User: An isoleucine on an exposed strand edge marks this site on molybdenum cofactor cytidylyltransferase from Glaciecola. How does a 74-residue minibinder meet it?

Target: MNTEEKYYSIEAILLAAGESSRFNDTKQLAFVDKKPMLVGTVEMLKQVNFNSITVVLGANASNIENVLQQVNLEPGLESITLPSVTSIIAHKWQQGMGASIAAGVTNLAQEITHVFIGLTDQVEVRSEQCSLMVIESRKNPNKIVAAFYNGKLGAPAIFPKAYFAELALLENDKGARNILRANATTIISIDMPEAARDIDTKKDLLSYESNTQT

Starting binder: QRHELKLSNLPASLSEAERRRYYEAVKSAAQHLYGDFAANPEETGEEFARNVLDLLRERGVEFPGELELTPLPN

Computed backbone of the complex, before any changes:
């Protein structure tokens, strides 16, 4: 029987479940670079060598799912788009980001050996940085690969299957940060200043728009 | 880079339920293999389709139609 080292299958989980109370609107659908924020992030992830992509929804799931359907045309049972993009609802999304991660990881197909966890609101992260993370994870399949910015490890991050049970038990607002901290000496870190910019308020969005003008 | 995997030439005698089962089996196998295909510039779409059929056979599924992988526009 072949060893598990010959086998690598990675799903991206994109967290989009939060209520966005500080934004006073459905943040995932706010326009960034002339398209809804979530759509832009999904299109970026489609350029990375993931086996599949799952968007984790919660607050406003029906409205967000309608937008995703419009950009992810599924032509019935005669065609499959690759990589595939699906969505799920994290029913415990109100408990915090950890519950959304747990829902996504619990949804992984048995064949998946690695999970990429990304945030919708890190709008400056590009497919090149994510592809570098996947390359490093393939070279070192037993190690966590995580972005390093603002002096800390954080999302986006790739976790091998050995961590899936622990990720599936997350319930609070801290997400996976405690797992990253506990393993900091063995994690492959990727310098990623692009991940430091997140959009949490409309002021953040205006600041981003000012910086993208010449 | 995105792709479309087309399923064609399925027997007209298949029920709707049988078509769904084949679709889901193909989707699962294709998703499993797609990351390696996308990372390997030397693998052709014909080789990918053959590898999907081989994986289906390993999983006990003999797909009764044809598979063709084509690139999608940006």
């Amino acid at each position: 029987m072949n060893t598990e080292e010959k086998y690598y299958s990675i799903e991206a989980i994109l967290l989009a479940a939060g209520e966005s109370s500080r934004f006073n609107d459905t943040k995932q659908l706010a326009f960034v670079d002339k398209k809804p924020m979530l759509v832009g992030t999904v299109e970026m992830l489609k350029q990375v060598n993931f086996n599949s992509i799952t968007v984790v929804l919660g607050a406003n799931a029906s409205n967000i799912e309608n937008v995703l359907q419009q950009v992810n045309l599924e032509p019935g049972l005669e065609s499959i788009t690759l990589p595939s993009v699906t969505s799920i609802i994290a029913h415990k999304w109100q408990q915090g980001m950890g519950a959304s991660i747990a829902a996504g990881v619990t949804n992984l197909a048995q064949e998946i050996t690695h999970v990429f966890i990304g945030l919708t609101d890190q709008v400056e992260v590009r497919s090149e940085q994510c592809s570098l993370m996947v390359i490093e994870s393939r070279k070192n399949p037993n190690k966590i690969v995580a972005a390093f910015y603002n002096g800390k490890l954080g999302a986006p991050a790739i976790f091998p299957k050995a961590y899936f049970a622990e990720l599936a038990l997350l319930e609070n607002d801290k997400g996976a940060r405690n797992i990253l901290r506990a393993n900091a000496t063995t994690i492959i870190s990727i310098d990623m200043p692009e991940a430091a910019r997140d959009i949490d308020t409309k002021k953040d969005l205006l600041s981003y728009e000012s910086n993208t003008q010449t | 880079q995105r792709h479309e995997l087309k399923l064609s030439n399925l027997p007209a005698s298949l029920s709707e339920a049988e078509r769904r089962r084949y679709y889901e089996a193909v989707k699962s196998a294709a998703q499993h293999l797609y990351g390696d295909f996308a990372a390997n510039p030397e693998e052709t779409g014909e080789e990918f389709a053959r590898n999907v059929l081989d994986l289906l056979r390993e999983r006990g599924v003999e797909f009764p139609g044809e598979l063709e992988l084509t690139p999608l526009p940006n």

Expert: That isoleucine is the target's I80. The binder's first strand pairs with the target backbone at E78, I80 and L82, while its first helix covers this edge and reaches target N49, N51 and R138. All structures and binding effects here come from evaluating computer-modelled interfaces, not from measurement.

User: What does E4→F/L33→M do to the binder?

Expert: It is predicted to bind more weakly, so the starting design remains the current lead. On the strand, phenylalanine still rests against target S79 but cannot form glutamate's hydrogen bond, a plausible cost. M33 only grazes target N51.

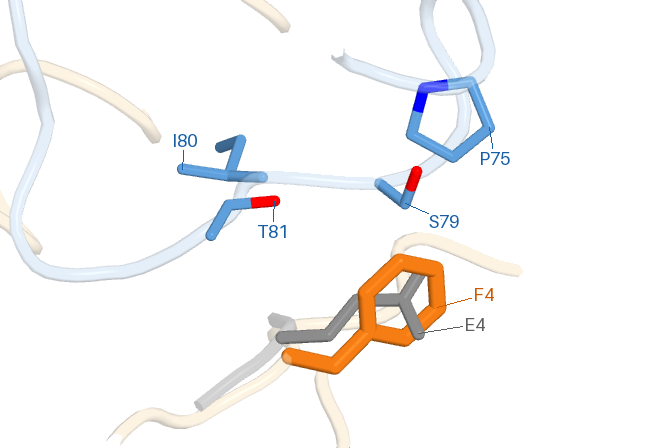
E4→F near target S79, I80 and T81, with the old side chain gray, the new one orange and target residues blue. Throughout, dashed lines are the polar contacts of just the one model drawn; only those that persist from model to model count as bonds in the text.

User: And K27→S/H32→K/R59→L?

Expert: Predicted binding is about the same, and the variant is not kept. In the first helix, S27 still touches target I80, while K32 gives up histidine's contacts with target Y7, N51 and E111. Position 59 makes no contact. The pose shifts, and new hydrogen bonds from binder Y23 to the target backbone may compensate.

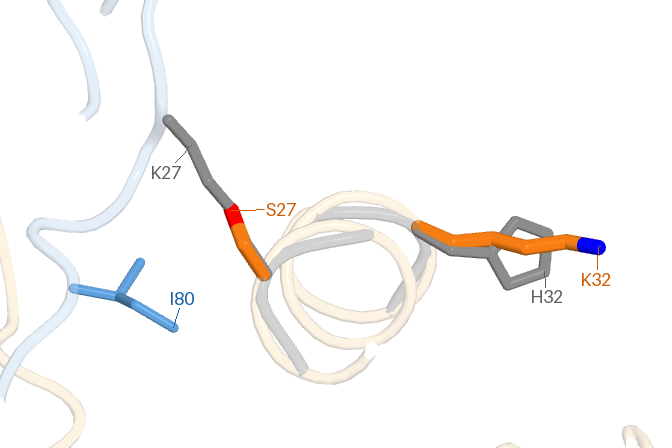
H32→K/K27→S with target I80, the old binder overlaid on the new pose.

User: How about A30→G/D36→E?

Expert: This is computed to be roughly neutral and is also set aside. G30 hardly reaches target L82, and the longer E36 loses the salt bridge to target R138. Binder L5 moves from target I80 onto L82, perhaps covering for the missing alanine methyl.

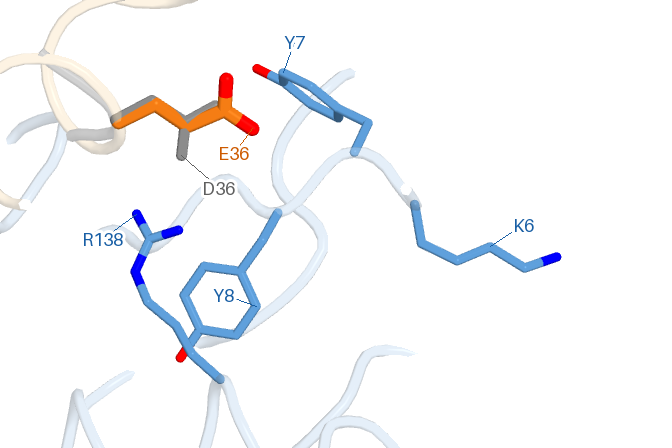
D36→E near target Y7, Y8 and R138.

User: What comes of H32→Q/V61→I?

Expert: The pair is expected to help and becomes the current lead. Q32 keeps the backbone hydrogen bond to target N51 and the packing against E111, but lets go of Y7. I61 lies off the interface, so the contacts don't explain the gain.

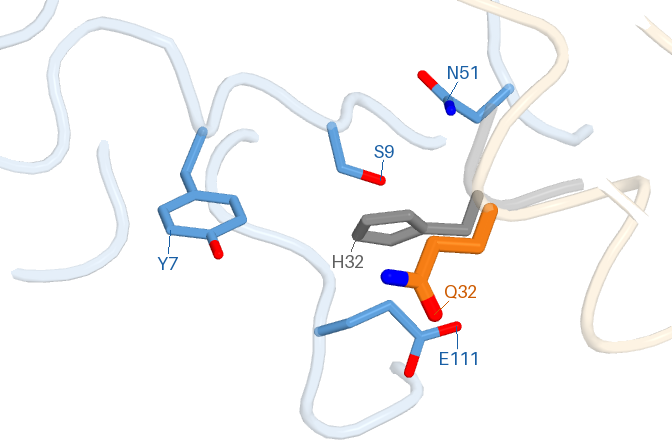
H32→Q among target Y7, S9, N51 and E111.

User: What about R2→W/L5→E/D36→E?

Expert: This variant is predicted to bind much more weakly, and no reliable binding arrangement emerges. L5 lay against target I80, so placing a charge on that hydrophobic surface is a likely cause. The bulky tryptophan near target K46 could contribute, whereas E36 appears earlier in a neutral variant.

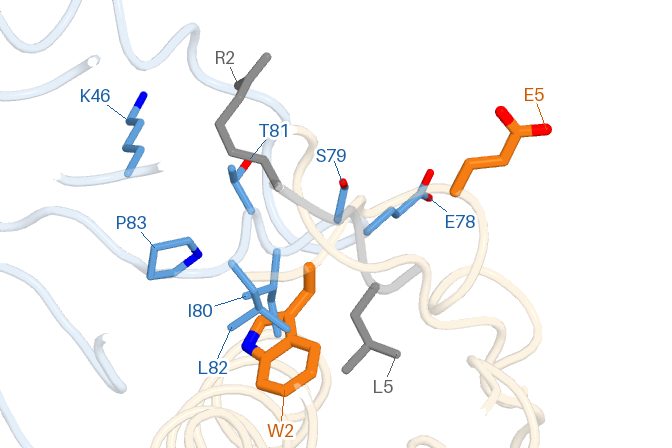
R2→W/L5→E overlaid on the earlier pose, near target K46, I80 and L82.

User: How does A12→P/Q31→E/A49→V fare?

Expert: It is computed to be favorable and takes over as the current lead. Like glutamine, E31 hydrogen-bonds to target S84 and, through its backbone, to N51. A carboxylate may accept serine's hydrogen bond better. P12 and V49 touch no target residue but could steady the fold, so the credit stays unassigned.

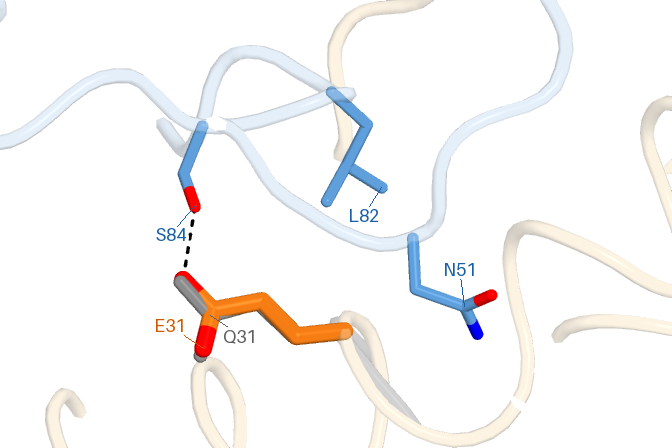
Q31→E beside target N51, L82 and S84.

User: And Y23→Q/D36→F?

Expert: These mutations are expected to hurt badly. Q23 still contacts target L77 and I80 and hydrogen-bonds to the target backbone, but an amide probably covers those hydrophobic side chains less well than a ring. F36 cannot form the salt bridge with target R138, and binder A39 loses that arginine too.

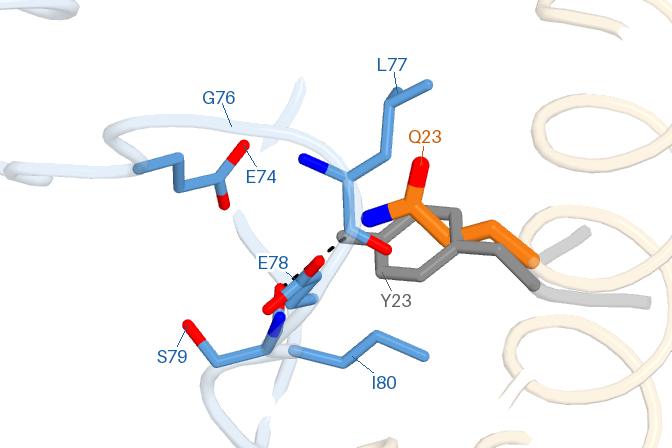
Y23→Q near target L77, S79 and I80.

User: What happens with L7→D/R20→Y/Q32→Y?

Expert: The set is computed to be strongly unfavorable, with no dependable placement on the target. Aspartate removes the leucine that sat against target I80 and puts a negative charge near target E78. That seems a likely culprit, though the tyrosines also alter positions that met target L77 and E111.

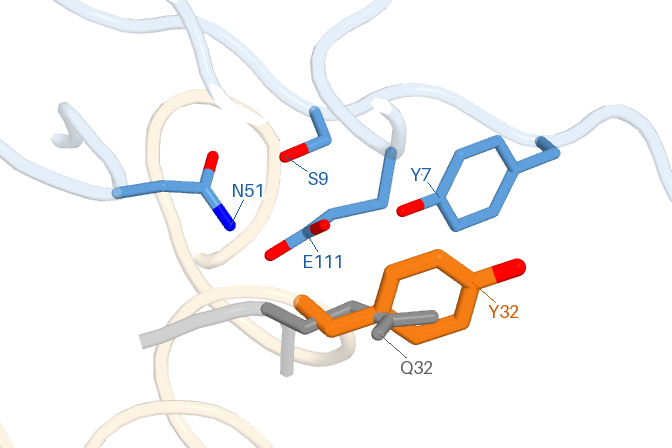
Q32→Y overlaid on the earlier pose, near target Y7, N51 and E111.

User: And L5→Y/R20→Y/A39→L?

Expert: Predicted binding is far weaker, and the complex is too uncertain to read new contacts. Y5 may crowd target I80, and L39 may be too large where alanine met target R138. R20→Y is shared with the previous variant, so it is also suspect.

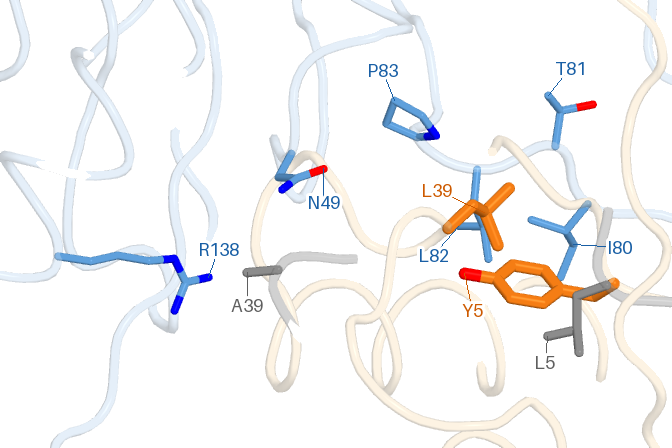
L5→Y/A39→L overlaid on the earlier pose, near target I80, L82 and R138.

User: What does G35→A/A38→G/A39→V do?

Expert: It is expected to hurt greatly. At this end of the first helix, position 35 loses its backbone hydrogen bond to target R138, G38 leaves target N49, and V39 leaves R138. The new methyl at 35 meets target N51 and may push the helix away, since binder E31 and Q32 both lose their bonds to that asparagine.

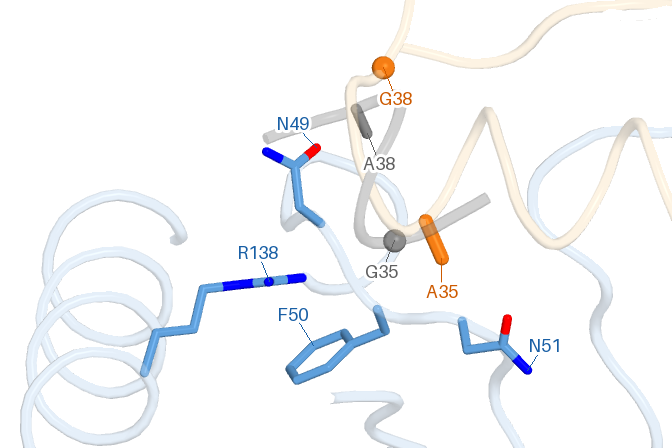
G35→A/A38→G near target N49, N51 and R138.

User: How about E4→R/A38→V?

Expert: The variant is predicted to bind much more weakly. R4 touches target S79 without hydrogen-bonding to it. V38 stays against target N49 but loses the backbone hydrogen bond, perhaps because its branched side chain prevents a close approach.

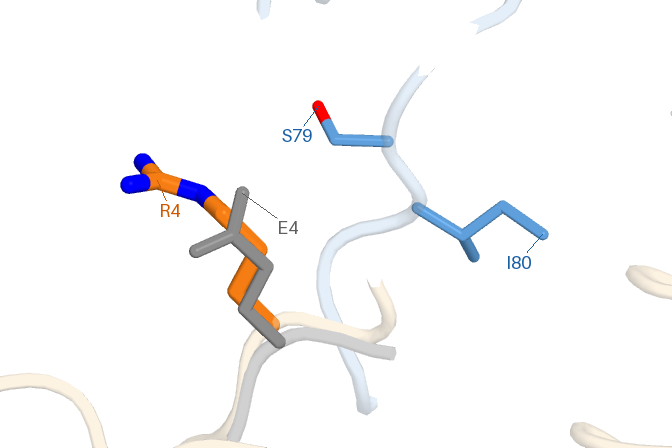
E4→R beside target S79 and I80.

User: And R2→I/L14→A/N51→K?

Expert: This one is predicted to bind more tightly and becomes the current lead. R2, in the opening loop, held a positive charge near target K46. Isoleucine removes that likely repulsion, still packs against K46 and adds target P83, although binder A39 slips off target R138. Binder A14 and K51 make no contact, making I2 the probable but unproven source of the gain.

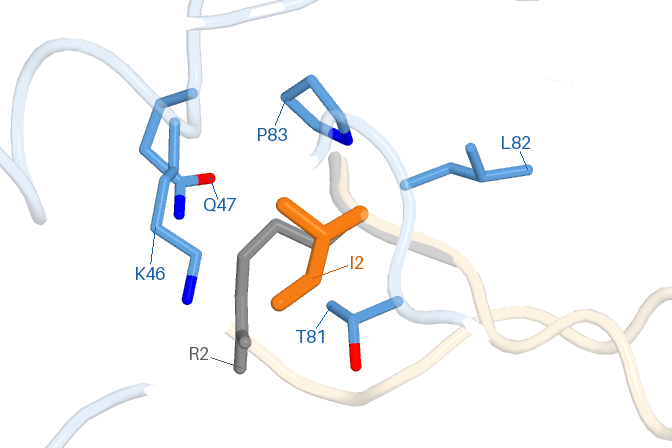
R2→I near target K46, Q47 and P83.

User: What about Y34→K/D36→S?

Expert: Together they are computed to be highly unfavorable. Y34 hydrogen-bonded to the target's L82 backbone and covered L82 and P83. Lysine touches more residues and bonds to the target's F50 backbone instead, but is probably a poor substitute for a ring on this nonpolar patch. S36 loses target R138.

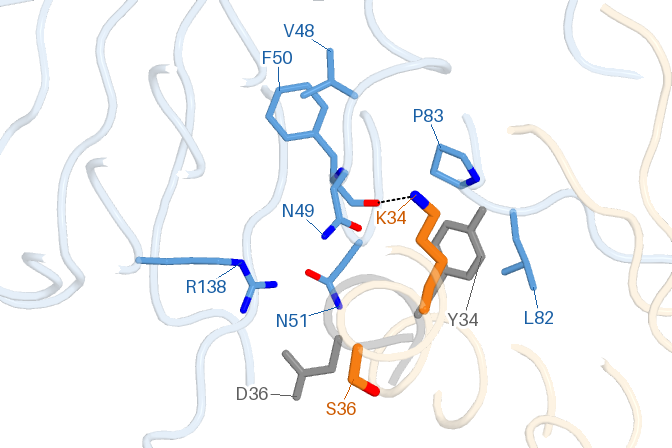
Y34→K/D36→S near target F50, L82, P83 and R138.

User: How does L7→F/K27→E/D36→M fare?

Expert: It is expected to hurt severely. F7 preserves the strand pairing and E27 still touches target I80, but binder L5 and Y23 both lose I80, suggesting that the larger ring disturbs the packing there. M36 also forfeits the salt bridge to target R138.

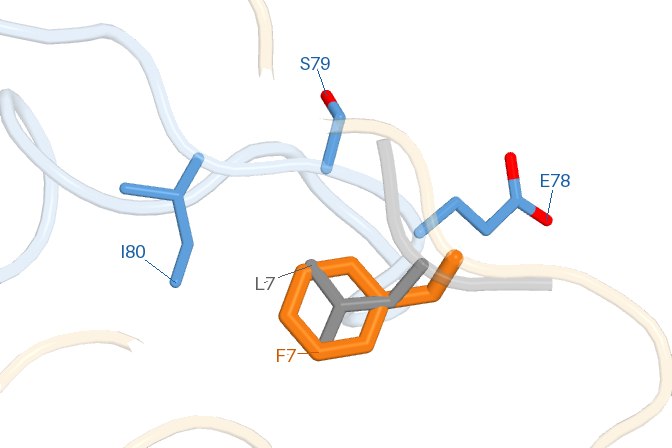
L7→F beside target E78, S79 and I80, the old binder overlaid on the new pose.

User: And E4→D/L7→W?

Expert: The pair is computed to be unfavorable. The shorter D4 loses the hydrogen bond to target S79. W7 spreads across target L77 through I80, and binder R19 gains a salt bridge with target E78, but binder V26 loses I80. Added bulk again seems to displace a neighbor.

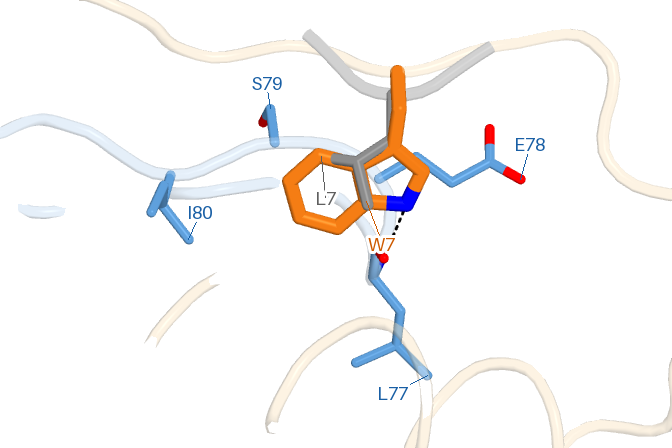
E4→D/L7→W, showing W7 near target L77, E78, S79 and I80.

User: What comes of I2→L/E4→K/L72→E?

Expert: Binding is predicted to be weaker. L2 retains the contacts with target K46 and P83, and E72 gives up only a glancing touch on target T81. K4 lacks the hydrogen bond to target S79, a loss common to every replacement of E4 and so the likeliest explanation.

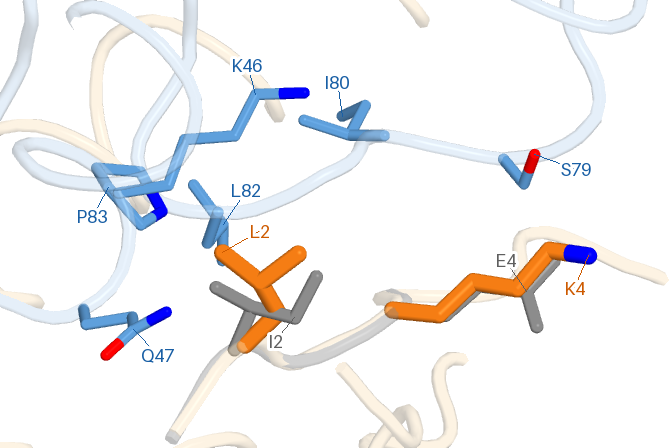
I2→L/E4→K near target K46, S79 and P83.

User: Which design is best overall?

Expert: The current lead, which combines H32→Q/V61→I, A12→P/Q31→E/A49→V and R2→I/L14→A/N51→K. It is predicted to bind far more tightly than the starting design, with a confidently modelled interface.

Final binder: QIHELKLSNLPPSASEAERRRYYEAVKSAAEQLYGDFAANPEETGEEFVRKVLDLLRERGIEFPGELELTPLPN

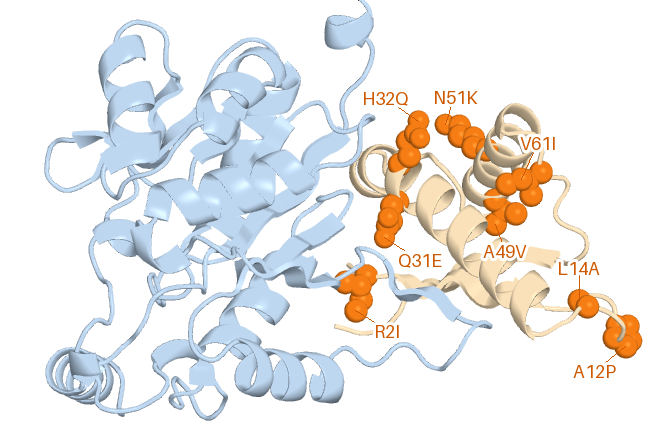
The final complex, with the target pale blue, the binder pale orange and mutated side chains as orange spheres.

User: So what does this target want from a binder?

Expert: The predictions favor a strand paired with target E78, I80 and L82, carrying leucines at binder positions 5 and 7 and a glutamate at 4 that reaches target S79. They favor tyrosines at 23 and 34 over the target's L77, I80, L82 and P83, and an aliphatic residue at 2 beside target K46.

Along the binder's helix, they favor polar E31 and Q32 near target S84, N51 and E111, small G35, A38 and A39, and an acid at 36 facing target R138, though the salt bridge itself seems dispensable. They disfavor charges or large rings at 5 and 7, losing either tyrosine, and crowding the helix end. Because the mutations come in groups, each preference remains an inference.